User: A tryptophan sits amid the hydrophobic residues of a site on this bacterial Transglycosylase SLT domain protein. How does my 72-residue minibinder meet it?

Target: MASRLCTLTVGLLISTHACAVPPLYAQIARQQQVPAELLYAVARAESGTRLAQGLHPWPWTLNIAGIGYRYPNRSSACRALLTFARTRSLKRIDAGLGQINLGWNGQWFPSLCASFDPADNLTITALLLRQHYNASPGSWLDAAARYHHPAGGKPAAIYRQKISQQIRLLSASRTSP

Starting binder: MSRYLRRMRKALRSASSGSGSSPGHPGIESFSDSALETIVRILRRNADDDPEYAELVRQLVALIEAVIRRRR

Modelled complex:
Amino acid sequence: MASRLCTLTVGLLISTHACAVPPLYAQIARQQQVPAELLYAVARAESGTRLAQGLHPWPWTLNIAGIGYRYPNRSSACRALLTFARTRSLKRIDAGLGQINLGWNGQWFPSLCASFDPADNLTITALLLRQHYNASPGSWLDAAARYHHPAGGKPAAIYRQKISQQIRLLSASRTSP
Amino acid sequence: MSRYLRRMRKALRSASSGSGSSPGHPGIESFSDSALETIVRILRRNADDDPEYAELVRQLVALIEAVIRRRR
């Protein structure tokens, strides 16, 4: 008689963290026709931050020339972004939950700092994943690898394995009695 | 004019010509109509206070809407 999926009581706090994709991710994945587990796994890989409740995507995240920065709120992330953008190529700046490259894909936002919006960043991430999949169908893992490292090679392969492991964990959690 | 406006102007010109396309970096033509409609919705949220940036966003929206019309 115990509830099986996303139950908060019998599974303790660990069961709630093992519950599948958070609602925002599931909603956006459905709207953009990408696998929900893939979208969440990509966000965890791109902007994951260790919090008290575990590893979670963090919207106030920048990568500047390969160096990661995390901020406590959107306004501080925005100030940092605008400062870096004065002297750095936008192609060296990744922003938000999906780590959208602002040089290649910043134009899809109404301003540089709008790229931090959690729902809009995830929506663009999902659109880009769908586009990579459509360009070379057959594997969502390959689409995610191209999203992260379009040039391919070892970095893409390492990322592919990381995403694969995340998806397996999420799928096993969903099928658990 | 700020540096980021010049960079966004370059990105708009590249998107409009299709010449900014490269492996793994999509141009407007590679998106479905549904995706382009979603992008337009995002671009129209909270219009930028900067008049020059807002004008670039309006130009991009007009370009995207023209692509959608051409496909219909």

Advisor: Binder residues I28, F31, I39, L43 and L60 gather around that tryptophan, the target's W108. All structures and binding outcomes here are computer predictions, not measurements. Residues numbered above 72 belong to the target, the others to the binder. Each design is built on the best so far, the reference.

User: Do I28->L, A35->K and Y53->R weaken the interaction?

Advisor: Yes, the predicted interaction weakens greatly. In the reference, loop residue I28 touches W108, A35 meets L127, and Y53 hydrogen-bonds to the F109 backbone. New charges beside nonpolar surface may be costly, but the variant has no reliable pose to confirm that.

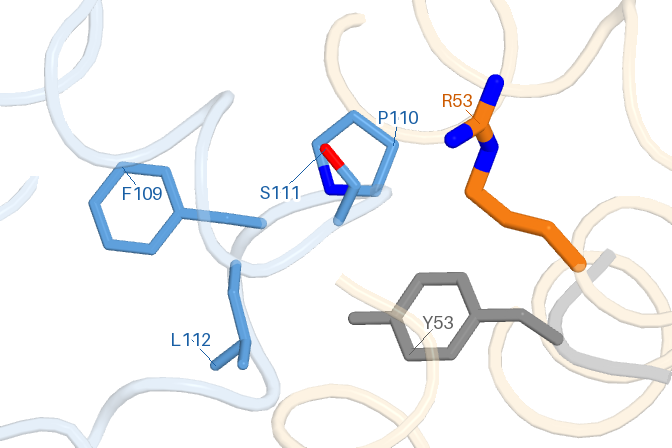
Y53->R overlaid on the reference pose near F109, P110 and S111, with the old side chain gray, the new orange and target residues blue. The close-ups each come from a single predicted structure, whose polar contacts are dashed; a bond that most other predictions lack is treated as absent in the text.

User: Evaluate R3->W, M8->S and I42->Y: better binder, worse or equivalent?

Advisor: A far worse binder, by prediction, with no dependable placement. Originally R3 bonds to the R86 backbone, M8 lies against G106 and Q107, and I42 nestles among F109, D120, T123 and I124. Tyrosine might crowd that spot, though any of the swaps could be responsible.

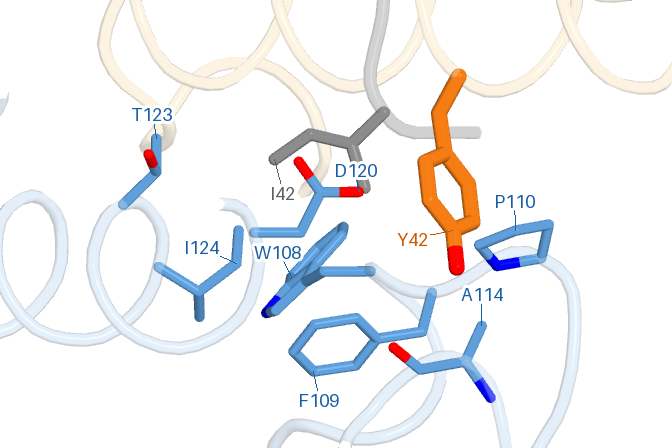
I42->Y overlaid on the reference pose beside F109, D120, T123 and I124.

User: Does the design with S30->A, I42->V and L60->R gain or lose affinity?

Advisor: Neither; predicted affinity is about unchanged, so the reference stays. A30 touches Q131 without serine's hydrogen bond, and V42 retains only D120. In helix 3, R60 gives up W108 but bonds to the Q107 backbone, which may offset the losses.

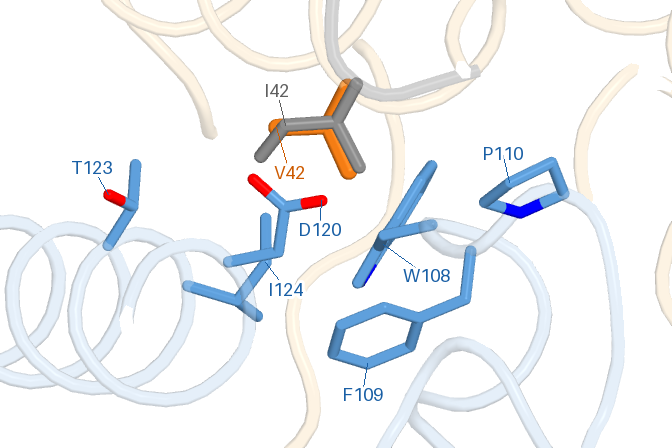
I42->V near D120, T123 and I124.

User: Imagine changing only Y4->F, S22->N and L43->A. How would affinity compare?

Advisor: Much lower than the reference, as modelled. F4 adds S111 to its L112 contact, and N22 settles against W104. However, shortening L43 in helix 2 abandons W108 and F109, leaving alanine just grazing P110. That lost hydrophobic packing is a plausible cause, though it isn't isolated.

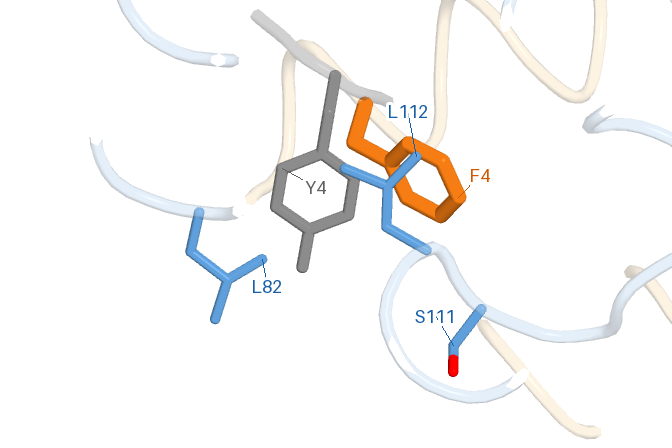
Y4->F beside L82, S111 and L112.

User: With Y4->W, I39->L and Y53->A, does the binder hold on more tightly?

Advisor: Seemingly not; its predicted grip stays similar. L39 preserves packing with W108 and L127. A53 loses tyrosine's bond to F109 and its contacts with P110 and S111, while W4 reaches those last two, perhaps compensating. The swaps aren't kept.

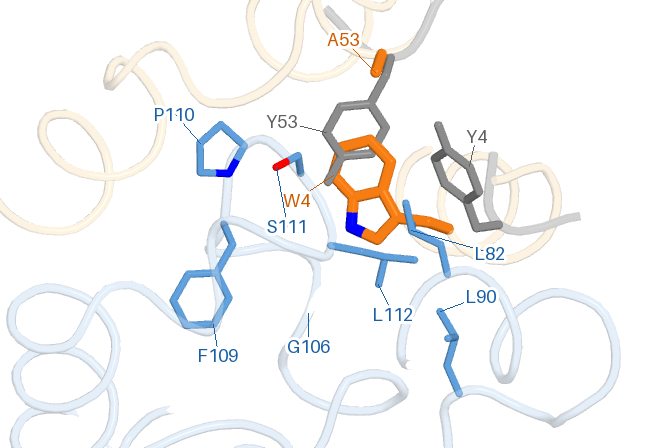
Y4->W and Y53->A around F109, P110, S111 and L112.

User: Do P26->V, F31->A and I42->L weaken the interaction?

Advisor: Yes, severely, according to the prediction. V26 reaches W108, and L42 keeps most of isoleucine's partners. But the F31 ring spans W108, L127 and Q131, whereas alanine makes no lasting contact. New backbone hydrogen bonds from the loop apparently cannot make up the difference.

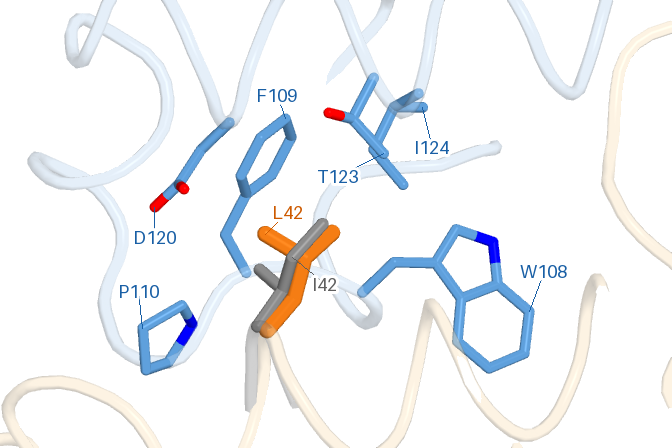
I42->L beside D120, T123 and I124.

User: How do A11->R and F31->S rate: better, worse or equivalent?

Advisor: Far worse in predicted binding, without a trustworthy pose. Small A11 in helix 1 sits against Q107, where arginine may not fit. Serine removes the F31 ring, so a second setback involving this position suggests the ring matters, although neither design changes it alone.

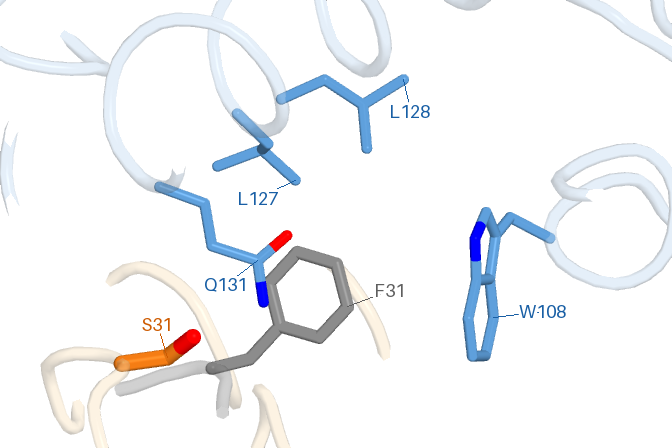
F31->S overlaid on the reference pose near W108, L127 and Q131.

User: Tell me whether A11->L with L43->E gains or loses affinity.

Advisor: It loses a great deal of predicted affinity, and its placement is uncertain. Leucine adds bulk beside Q107, while glutamate puts a charge where L43 meets W108 and F109. Burying a carboxylate against aromatic rings is generally costly and may be the trouble here.

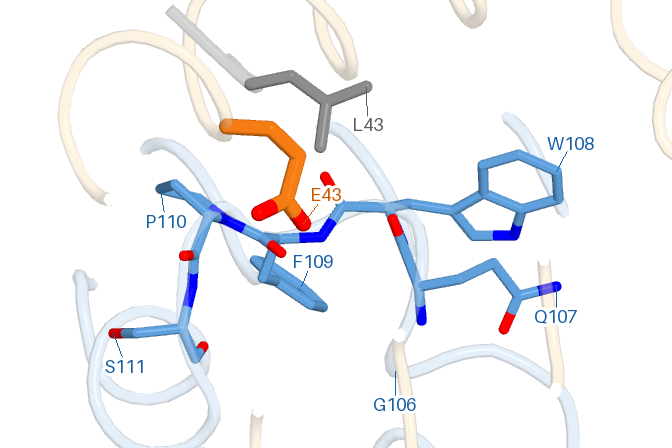
L43->E overlaid on the reference pose by W108, F109 and P110.

User: Suppose the only differences are I42->V and I64->E. How does affinity compare?

Advisor: Expected affinity is far below the reference, with no convincing pose. V42 already appears in a design that holds level, so suspicion falls on E64. The original I64 only brushes W108; glutamate might disturb the binder's own packing, but the contacts don't settle it.

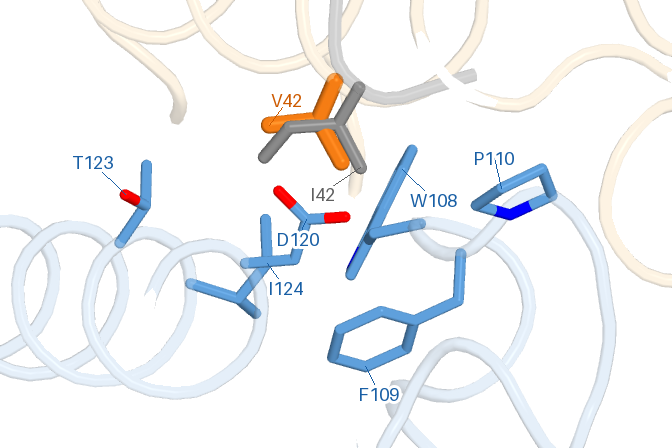
I42->V near F109, D120, T123 and I124.

User: Do R7->K, I42->R and L60->G give a tighter hold?

Advisor: Seemingly not; the modelled grip loosens sharply. K7 keeps L90 and bonds to the R88 backbone, and R42 forms a salt bridge with D120 and a hydrogen bond with T123. Yet position 42 loses F109 and I124, and G60 leaves Q107 and W108. The polar gains may not repay the lost packing, and glycine can also destabilize a helix.

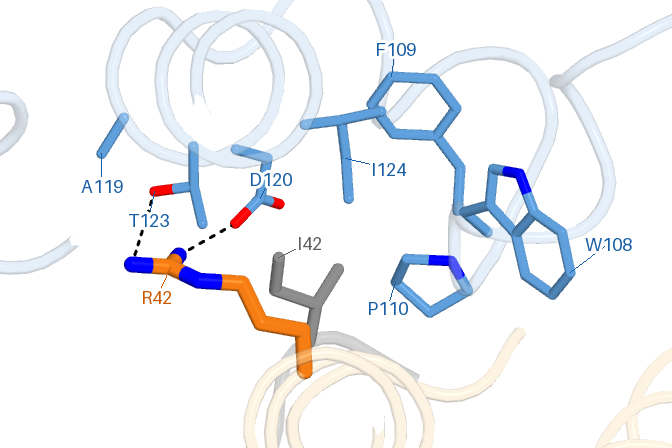
I42->R beside D120, T123 and I124.

User: Is the interaction weakened by H25->Y and I39->S?

Advisor: Yes, it is predicted to be much weaker, and no clear pose emerges. In the reference, loop residue H25 rests on W104, and I39 bridges W108 and L127. Serine is probably too small and polar for that job, though the tyrosine may contribute.

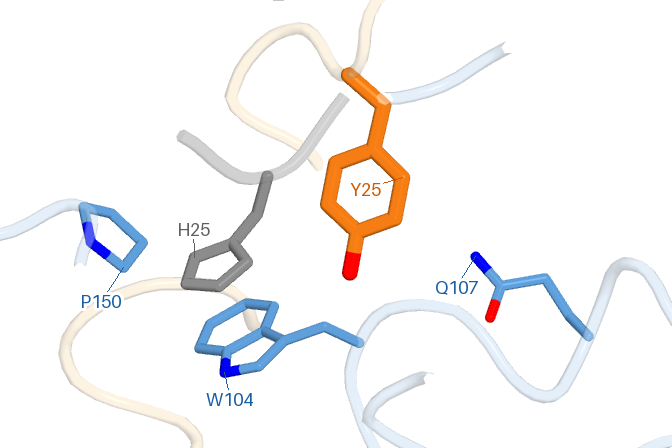
H25->Y overlaid on the reference pose near W104, Q107 and P150.

User: Evaluate S30->N, I39->M and L43->V: better, worse or equivalent?

Advisor: A much worse binder, as computed. N30 lacks the hydrogen bond to Q131, M39 still meets W108 and L127, and V43 keeps W108 but loses F109. F31 also slips off W108. Hydrophobic character alone seems insufficient here; shape probably counts too.

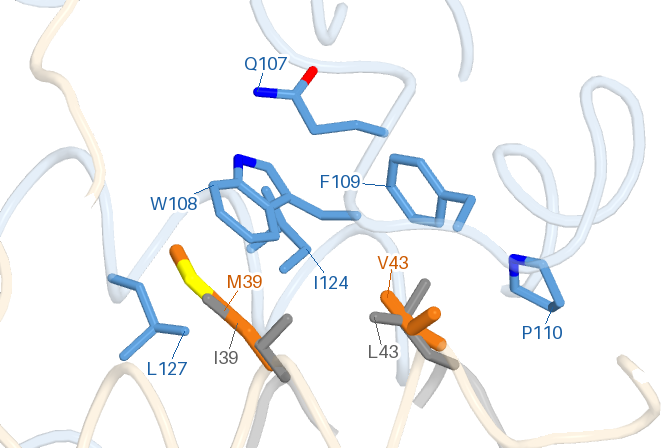
L43->V and I39->M among W108, F109 and L127.

User: Does pairing R7->L with M8->L gain or lose affinity?

Advisor: Neither; computed affinity stays about level. In helix 1, L7 keeps L90 and adds G106 and Q107, while L8 keeps Q107 but drops G106. Elsewhere, Y53 loses its bond to F109, so gains and losses may cancel. The starting binder remains the reference.

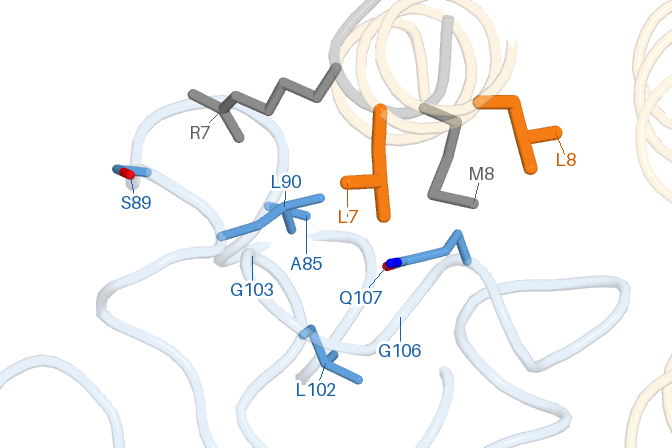
R7->L and M8->L near L90, G106 and Q107.

User: Imagine R7->Q, S22->Y and L60->V together. How would affinity compare?

Advisor: Predicted affinity is higher, and this design becomes the reference. Where arginine simply leans on L90, Q7 hydrogen-bonds to the backbones of R88 and L90 and touches S89. Y4 and M8 also gain L90. Y22 has no steady contact, and V60 keeps W108 while releasing Q107. Glutamine's amide, both donor and acceptor, may seat helix 1 better on this target loop, but no swap is isolated.

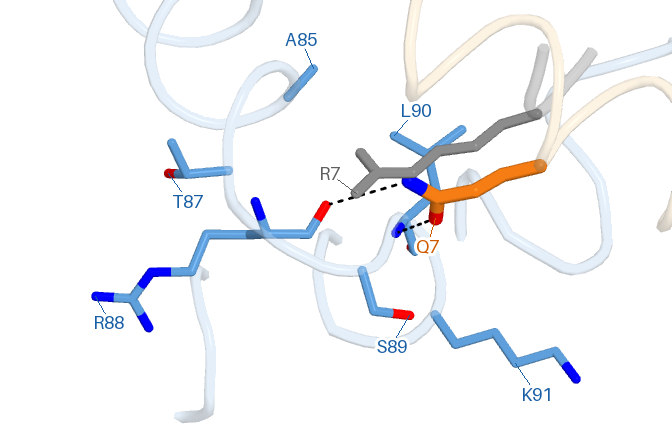
R7->Q beside R88, S89 and L90.

User: Does adding R3->E and M8->L make that reference hold on more tightly?

Advisor: Seemingly yes; the predicted grip tightens, and both swaps are kept. E3 loses arginine's contact with T87, and L8 keeps L90 and G106 while shedding Q107 and L112. Farther away, H25 gains P150 and the P26 backbone bonds to Q131. The local contacts don't explain the gain, though glutamate may suit the positive charge around R86, R88 and K91.

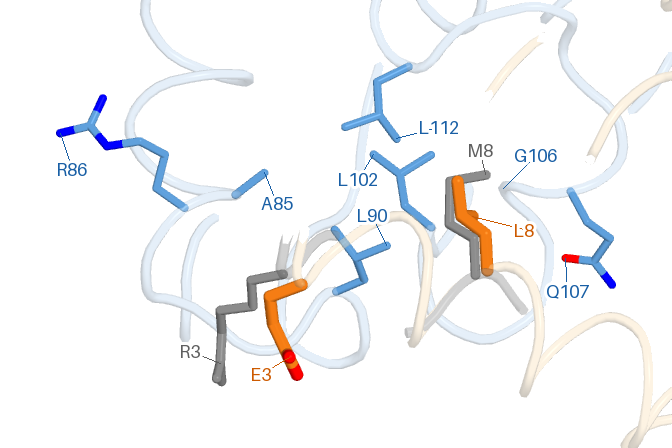
M8->L and R3->E near R86, L90 and G106.

User: Which design is best overall?

Advisor: The one carrying R3->E, R7->Q, M8->L, S22->Y and L60->V. It is predicted to bind far better than the start, with a confidently modelled interface in which Y22 now touches W104.

Final binder: MSEYLRQLRKALRSASSGSGSYPGHPGIESFSDSALETIVRILRRNADDDPEYAELVRQVVALIEAVIRRRR

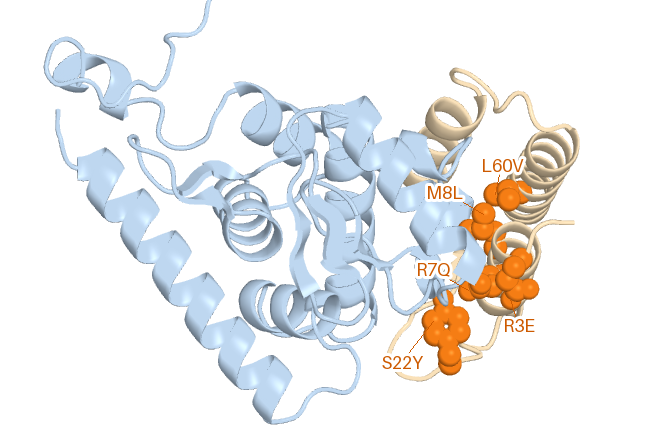
The whole final complex, with the target pale blue, the binder pale orange and side chains that differ from the start as orange spheres.

User: So what does this target want from a binder?

Advisor: The predictions favor well-fitted hydrophobic side chains around the target's W108, F109 and L127: an aromatic ring at binder position 31, isoleucine or leucine at 39, and leucine at 43. Position 42 suits isoleucine and can tolerate valine, while valine suffices at 60. Around that core, the best design keeps polar links from S30 to Q131, R45 to D120 and Y53 to the F109 backbone, though designs lacking the first or last can hold level.

Along helix 1, they favor glutamine at 7 for the target's loop backbone, with Y4 and L8 against L90, and possibly an acidic residue at 3.

Because the swaps come in groups, these preferences are inferences. The predictions argue against small or polar residues at 31, 39 and 43, bulky ones at 42, glycine at 60 and glutamate at 64, and against trading core packing for extra hydrogen bonds or salt bridges.